# Shaping a minibinder against the Manduca sexta MD-2-related lipid-recognition protein

The starting design is an 82-residue helical minibinder whose first and third helices rest against strands and loops of the MD-2-related lipid-recognition protein from Manduca sexta.

Target sequence: EEQAIFYNCEEASEAVCSVKEVRINPCNPNKKCIFKKGVNASISFDFEPNFASSKLVTTLYGPFDVEFDEMTNVDACQYTKCPTEPGKSQVLDYTLYIGKKLPQGTYTFKWKLWNPEETSQLCCFKTTIKIRK

Starting binder: MKVSEAERERRLSRMMRRFARRFREMARRGFTEEEFERYLEELEEAEEEAIERYGAEDVRPPFDFYISYFAERAARLLARQR

Modelled complex:
Amino acid sequence: EEQAIFYNCEEASEAVCSVKEVRINPCNPNKKCIFKKGVNASISFDFEPNFASSKLVTTLYGPFDVEFDEMTNVDACQYTKCPTEPGKSQVLDYTLYIGKKLPQGTYTFKWKLWNPEETSQLCCFKTTIKIRK
Amino acid sequence: MKVSEAERERRLSRMMRRFARRFREMARRGFTEEEFERYLEELEEAEEEAIERYGAEDVRPPFDFYISYFAERAARLLARQR
Repeated sequence: EEQAIFYNCEEASEAVCSVKEVRINPCNPNKKCIFKKGVNASISFDFEPNFASSKLVTTLYGPFDVEFDEMTNVDACQYTKCPTEPGKSQVLDYTLYIGKKLPQGTYTFKWKLWNPEETSQLCCFKTTIKIRK
Repeated sequence: MKVSEAERERRLSRMMRRFARRFREMARRGFTEEEFERYLEELEEAEEEAIERYGAEDVRPPFDFYISYFAERAARLLARQR
């Protein structure tokens, strides 16, 4: 796993949820980030919600804020601890099966994670991945 | 005159979300191979215009990704209509 560059979404507040670290595998800062056809890729991130919720949903957005149908309003409790506890960091782990090699370039993805019953209770970050030959 | 990086991202995002919304509507209602080919032509034209305006580095990879993504999904949907 390698730390990825990330930053807060404009619609998110660190006072409500603080994302501490983002890790992506198989991505190496000293090597090309290569996603081979037919292998798993994984993302892991540490976040500290400042809200208590027994429900969490997540949506993954690709470049230009386009929702991925496979990861839209998905129950996040299967990937991280629920209920959340205000002020306590926790980890979300997700594995994605990649059926196609990503083209060379720079890609920005956005993850949202929120309480479906109170949408202001939101964790959101963007991460940029470079894929080189 | 050049636009800011944030304004460029906003414009490209608006454009691609429009294409994504159109594709979802086509998928819901059903579409012909010819209708999808026209959709792709429009998306490729939009990519060329965006490259001309903003440069290829930030445009080509994400557009090519979505072109490939929509083409794969369209092929699956068309196969199911047969």

Binder residues Glu9, Leu12, Ser13, Met16, Pro62 and Phe63 gather around target Phe64, while binder Phe65 lies against target Phe68, Leu102 and Tyr107. Further along helix 3, Tyr69, Glu72 and Arg73 make polar contacts with target Glu70, Lys100 and Asp69, respectively.

All structures and effects on binding here come from computation, with nothing measured experimentally. Residues belong to the binder unless marked as the target's.

## Around target Phe64 and Asp69

Step 1 is R17E/R73H. Arg17 grazes target Phe64, Asp65 and Val66, and Arg73 forms a salt bridge with target Asp69. The pair is predicted to be damaging, so the starting design remains the current lead. No reliable pose emerges, but removing positive charge near an acidic stretch of the target is a plausible cause.

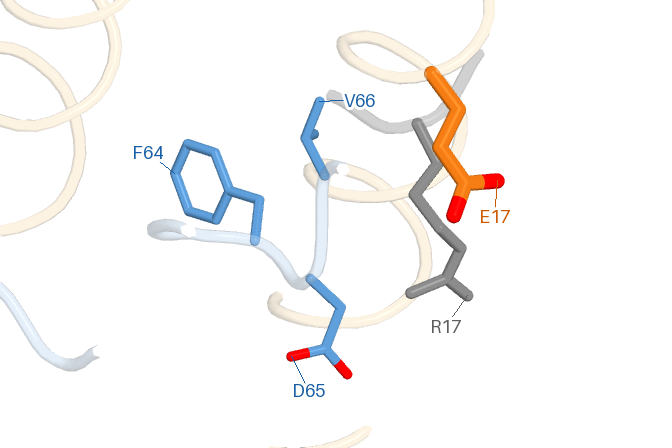
R17E near target Phe64, Asp65 and Val66, with the old side chain gray, the new one orange and target residues blue. These views use one predicted model apiece and draw its polar contacts as dashes; the text goes by what most predictions agree on, which may be fewer bonds.

Step 2 tries R17Q/R18G/Y66T. Arg17 makes only glancing contact, Arg18 has no steady partner, and Tyr66 touches target Pro63 and Val66 while hydrogen bonding to the former's backbone. The modelled interaction gets slightly stronger, making this the current lead. Gln17 hydrogen bonds to the backbone of target Phe64 and Asp65, perhaps offsetting Thr66's faint contact and a lost Ser13 hydrogen bond. Arg24 also pairs with target Glu67, Phe65 reaches target Phe109, and Tyr69 meets target Phe68.

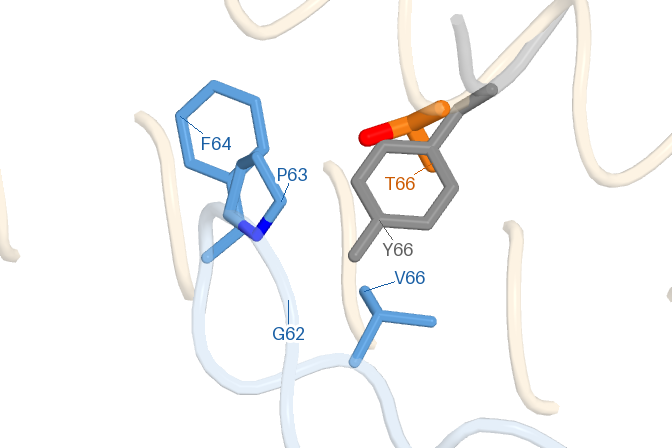
Y66T beside target Pro63, Phe64 and Val66.

Step 3 is P62D/S68A. Pro62 rests on target Pro63 and Phe64, and Ser68 on target Leu102 and Pro103. The change is predicted to be advantageous and is kept. Asp62 retains proline's partners, Ala68 touches target Leu102, and Tyr69 settles against target Glu70. Alanine may suit both the helix and its nonpolar neighbour, though neither mutation is tested alone.

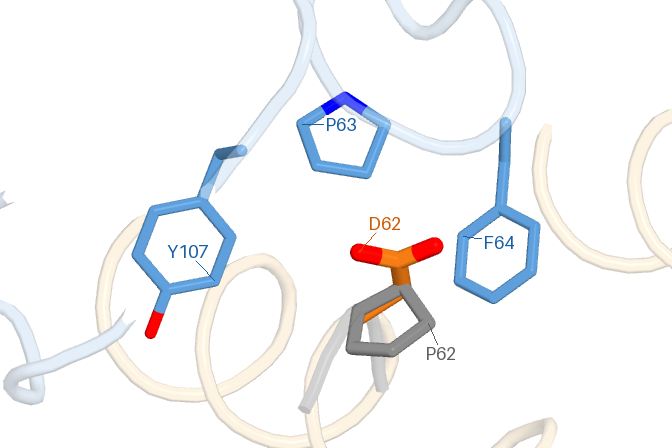
P62D with target Pro63, Phe64 and Tyr107.

## Helix 3 and its helix 1 neighbours

Step 4 combines S13N/P61Q/D64E. In the current lead, Ser13 touches target Phe64 and again bonds to its backbone, while Pro61 and Asp64 skim target Tyr107 and Pro103, respectively. The modelled interaction strengthens slightly, and all three carry forward. Gln61 lies against target Gly105 and hydrogen bonds to the backbone of target Thr106, a possible source of the gain. Asn13 keeps the packing without the hydrogen bond, and Glu64 remains peripheral.

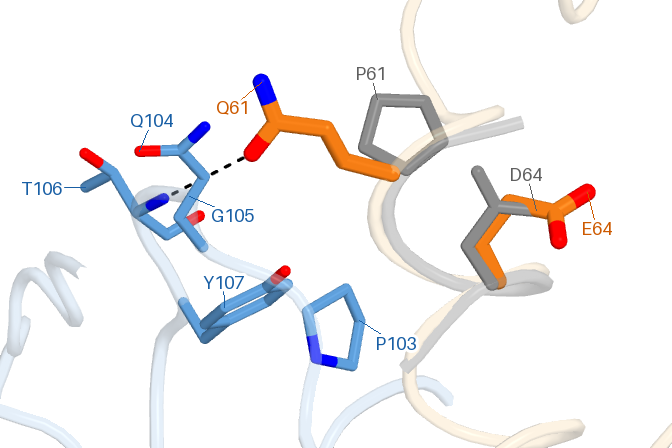
P61Q and D64E along target Pro103 to Tyr107.

Step 5 introduces Q17M/F63W/T66V. Gln17 holds its backbone hydrogen bonds, Phe63 leans on target Phe64, and Thr66 brushes target Pro63, Phe64 and Val66. The set is predicted to be tolerated without benefit, so the current lead stands. Trp63 keeps the same partner and Val66 meets target Val66, but Met17 makes no lasting contact and Arg24 loses its salt bridge. Added nonpolar packing may roughly balance the polar losses.

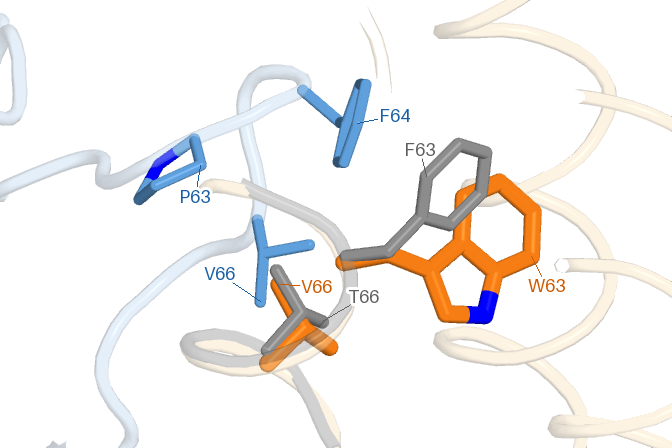
T66V and F63W beside target Pro63, Phe64 and Val66.

Step 6, N13S/D62P/T66Y, restores three starting residues. Asn13 and Asp62 both touch target Phe64, Asp62 also meets target Pro63, and Thr66 sits loosely nearby. The modelled interaction gets weaker, and the set is dropped. Ser13 and Tyr66 recover their backbone hydrogen bonds, yet Phe65 loses target Phe109 and Phe70 loses target Val66. Bulky Tyr66 may keep its neighbours from seating well.

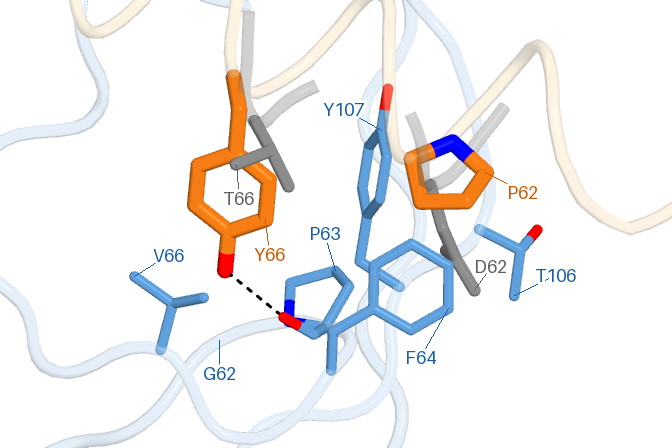
D62P and T66Y with target Pro63, Phe64, Val66 and Tyr107.

Step 7 is L12W/T66K/E72F. Leu12 sits against target Phe64, Thr66 lightly touches the same region, and Glu72 grazes target Leu102. This is predicted to be severely damaging and is discarded. Without a trustworthy pose, the cause is uncertain: the larger aromatics could crowd the interface, or Lys66 could put a charge among nonpolar groups.

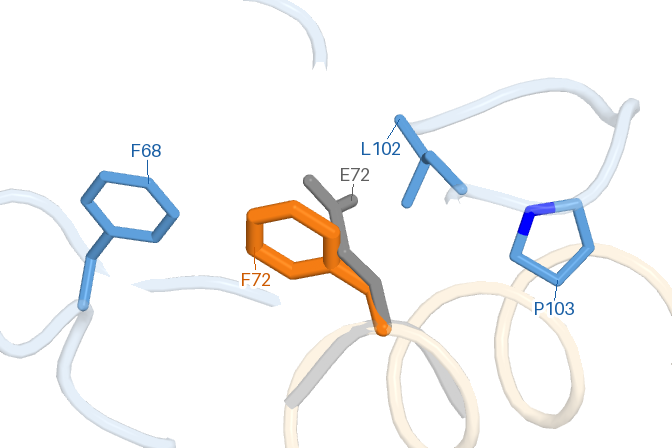
E72F near target Phe68, Leu102 and Pro103, with the old binder laid onto the new pose.

Step 8 makes the single mutation N13Y, where asparagine contacts target Phe64. It is predicted to be slightly advantageous and joins the current lead. Tyr13 touches both target Phe64 and Asp65, so the small gain probably comes from the ring covering more surface.

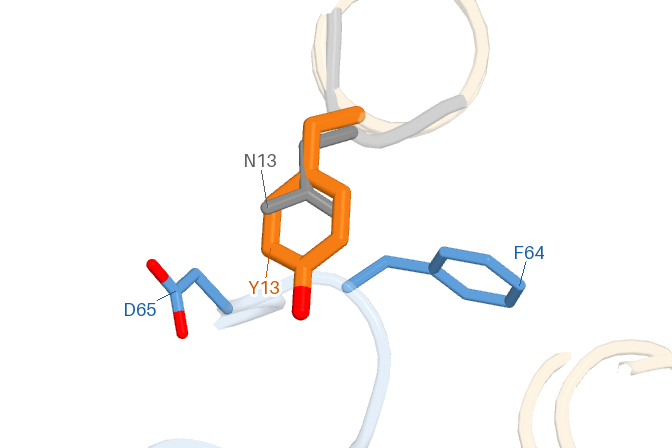
N13Y beside target Phe64 and Asp65.

## The hydrophobic patch at target Tyr107

Step 9 tries F65M/E72H/R73K. Phe65 nestles among target Pro63, Phe68, Leu102, Pro103, Tyr107 and Phe109. Glu72 skims target Gly99 to Leu102, and Arg73 pairs with target Asp69. The modelled interaction gets much weaker, so none is kept. The pose shifts, Met65 retains only target Tyr107, and Gln17 loses its backbone bonds. Since Lys73 preserves the salt bridge and His72 gains packing on target Lys101 to Pro103, losing the aromatic ring is the likeliest cause, although it is not isolated.

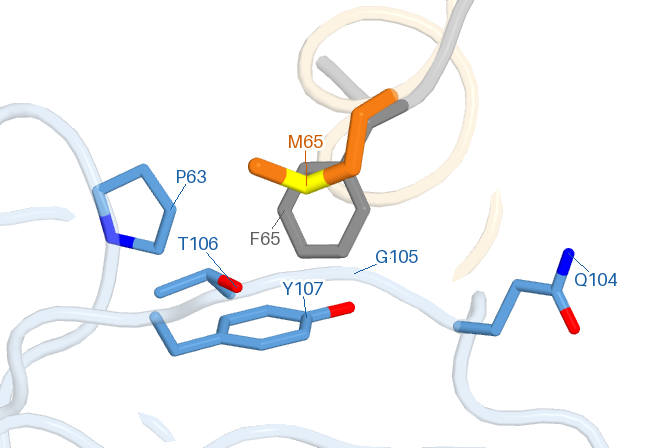
F65M near target Pro63 and Gln104 to Tyr107, with the old binder laid onto the new pose.

## The interface rim and positions beyond it

Step 10 is Y13N/Q61P/Q81R. Tyr13 covers target Phe64 and Asp65, Gln61 bonds to the backbone of target Thr106, and Gln81 has no regular partner. The predicted effect is neutral, leaving the current lead in place. Asn13 keeps only target Phe64, and Pro61 loses the hydrogen bond. New contacts from Gln17 to target Asp65 and from Arg24 to target Glu67 may compensate.

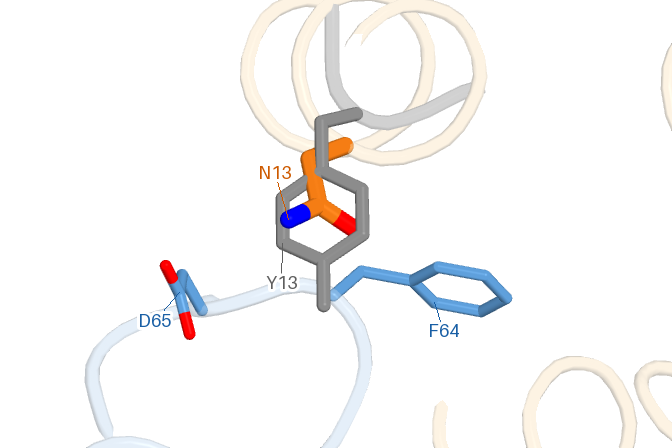
Y13N with target Phe64 and Asp65.

Step 11 tests Y13N/F23L/E47V. Tyr13 has the same partners as before, Phe23 just reaches target Asp69, and Glu47 makes no stable contact. The combination is predicted to be advantageous and becomes the current lead. Asn13 touches target Phe64, while neither Leu23 nor Val47 engages the target. Arg24 gains a salt bridge with target Asp69, which may help. The mutated residues' own contacts do not explain the gain, particularly as tyrosine edged out asparagine in step 8.

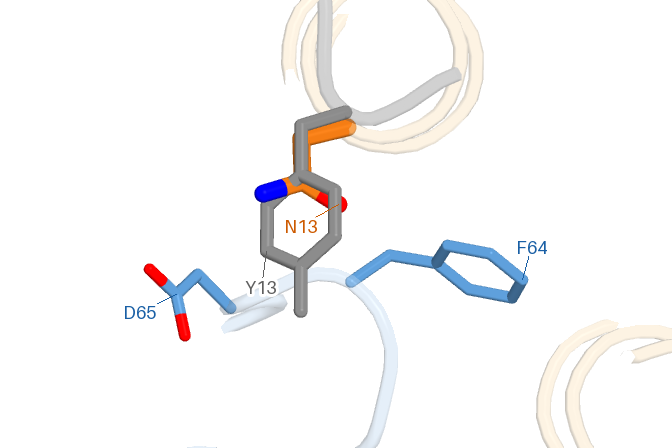
Y13N next to target Phe64 and Asp65.

Step 12, E5P/L43A, changes residues in helices 1 and 2 that have no steady target contact. It is predicted to be tolerated, with no gain, and is not adopted. Neither replacement engages the target. Arg24 switches from target Asp69 to Glu67, Thr66 meets target Val66, and Tyr69 loses its hydrogen bond to target Glu70, changes that seem to cancel out.

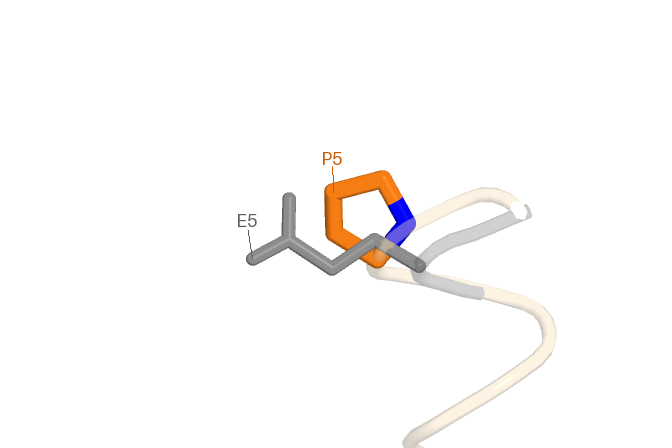
E5P, with no target residue close enough to be drawn.

## Helix 3 beside target Gly105 to Tyr107

Step 13 is R29E/Q61P/T66A. Arg29 has no lasting contact, Gln61 lies along target Gly105 and Tyr107 and bonds to the backbone between them, and Thr66 brushes target Pro63, Phe64 and Val66. The modelled interaction gets slightly weaker, and the current lead stays. Glu29 finds no partner, Pro61 only skims target Tyr107, and Ala66 scarcely reaches target Phe64. Thinner coverage may account for the dip.

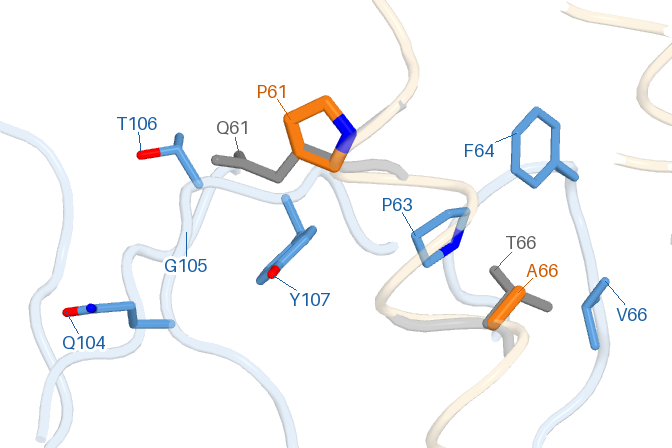
Q61P and T66A with target Pro63, Phe64, Val66 and Gln104 to Tyr107.

Step 14 combines Q61P/T66D/R76Q. Gln61 and Thr66 start with those same contacts, and Arg76 has no steady partner. The set is predicted to be severely damaging and is rejected. No dependable pose results. Because other Pro61 variants fare far better, suspicion falls on Asp66 bringing charge to a nonpolar surface, though losing Arg76 could contribute.

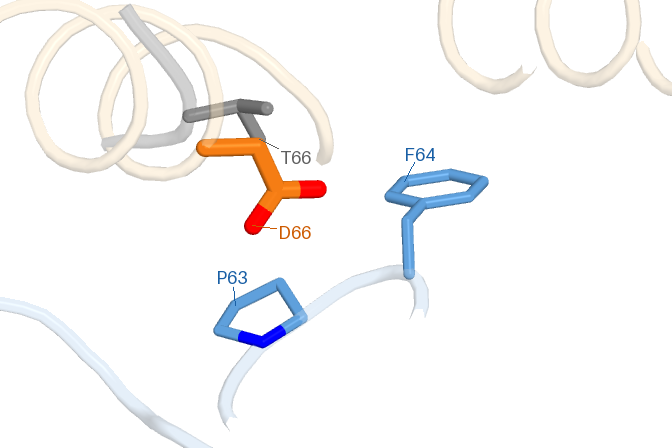
T66D near target Pro63 and Phe64, with the old binder laid onto the new pose.

Step 15 tries Q61P/E72D. Gln61 again spans target Gly105 to Tyr107, while Glu72 grazes target Lys101. The modelled interaction is essentially unchanged, so the current lead is retained. Pro61 keeps only faint contact with target Tyr107, and Asp72 rests against target Lys101. Either these effects offset each other or Gln61's hydrogen bond is worth little.

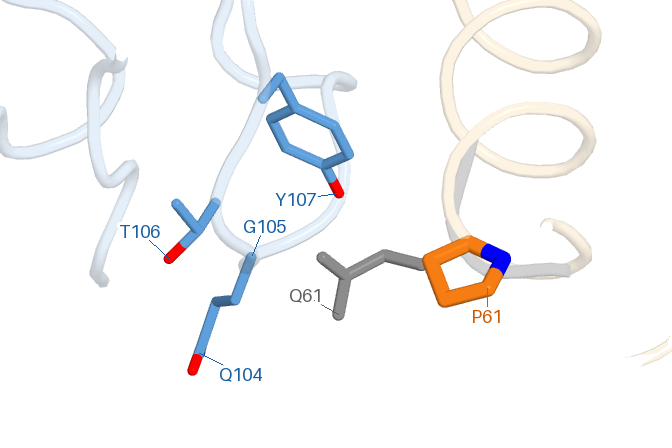
Q61P beside target Gln104 to Tyr107.

## The whole interface

The best design comes from step 11 and is predicted to interact far more strongly than the start. It carries S13N/Q-for-Arg at 17 in helix 1 (that is, S13N/R17Q), along with R18G/F23L/E47V/P61Q/P62D/D64E/Y66T/S68A.

Final binder: MKVSEAERERRLNRMMQGFARRLREMARRGFTEEEFERYLEELEEAVEEAIERYGAEDVRQDFEFTIAYFAERAARLLARQR

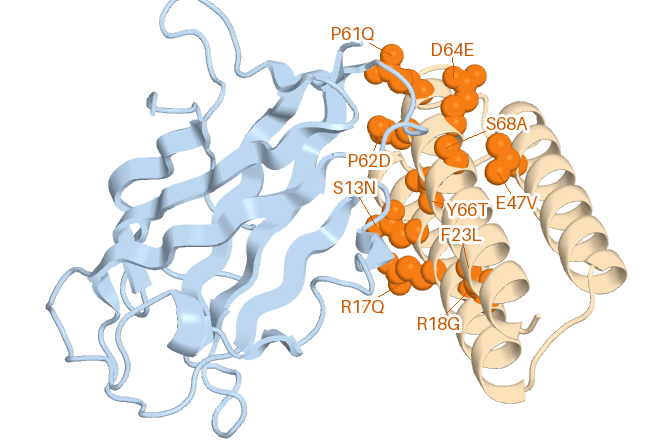
The final complex, with the target pale blue, the binder pale orange and side chains that differ from the start as orange spheres.

The predictions favor a binder built around two hydrophobic contacts. An aromatic ring at binder position 65 fills the patch lined by target Phe68, Leu102, Tyr107 and Phe109. In turn, target Phe64 is cradled by nonpolar Leu12, Met16 and Phe63, with Asn13 and Asp62 alongside, and nearby Phe70 covers target Val66. Position 13 also accepts tyrosine.

Around these, the favored design places polar side chains. Gln17 and Gln61 reach the target backbone, although both can be replaced in some combinations at no predicted cost. Arg24 and Arg73 offer positive charge to target Asp69, and Tyr69 combines packing on target Phe68 with a hydrogen bond to target Glu70.

At binder position 66, the predictions favor a modest, uncharged side chain such as threonine or valine. They argue against charge or bulk there, against giving up the Phe65 ring, and against making the face opposite the target's acidic stretch more negative. Each of these cautions is inferred from mutations made in combination.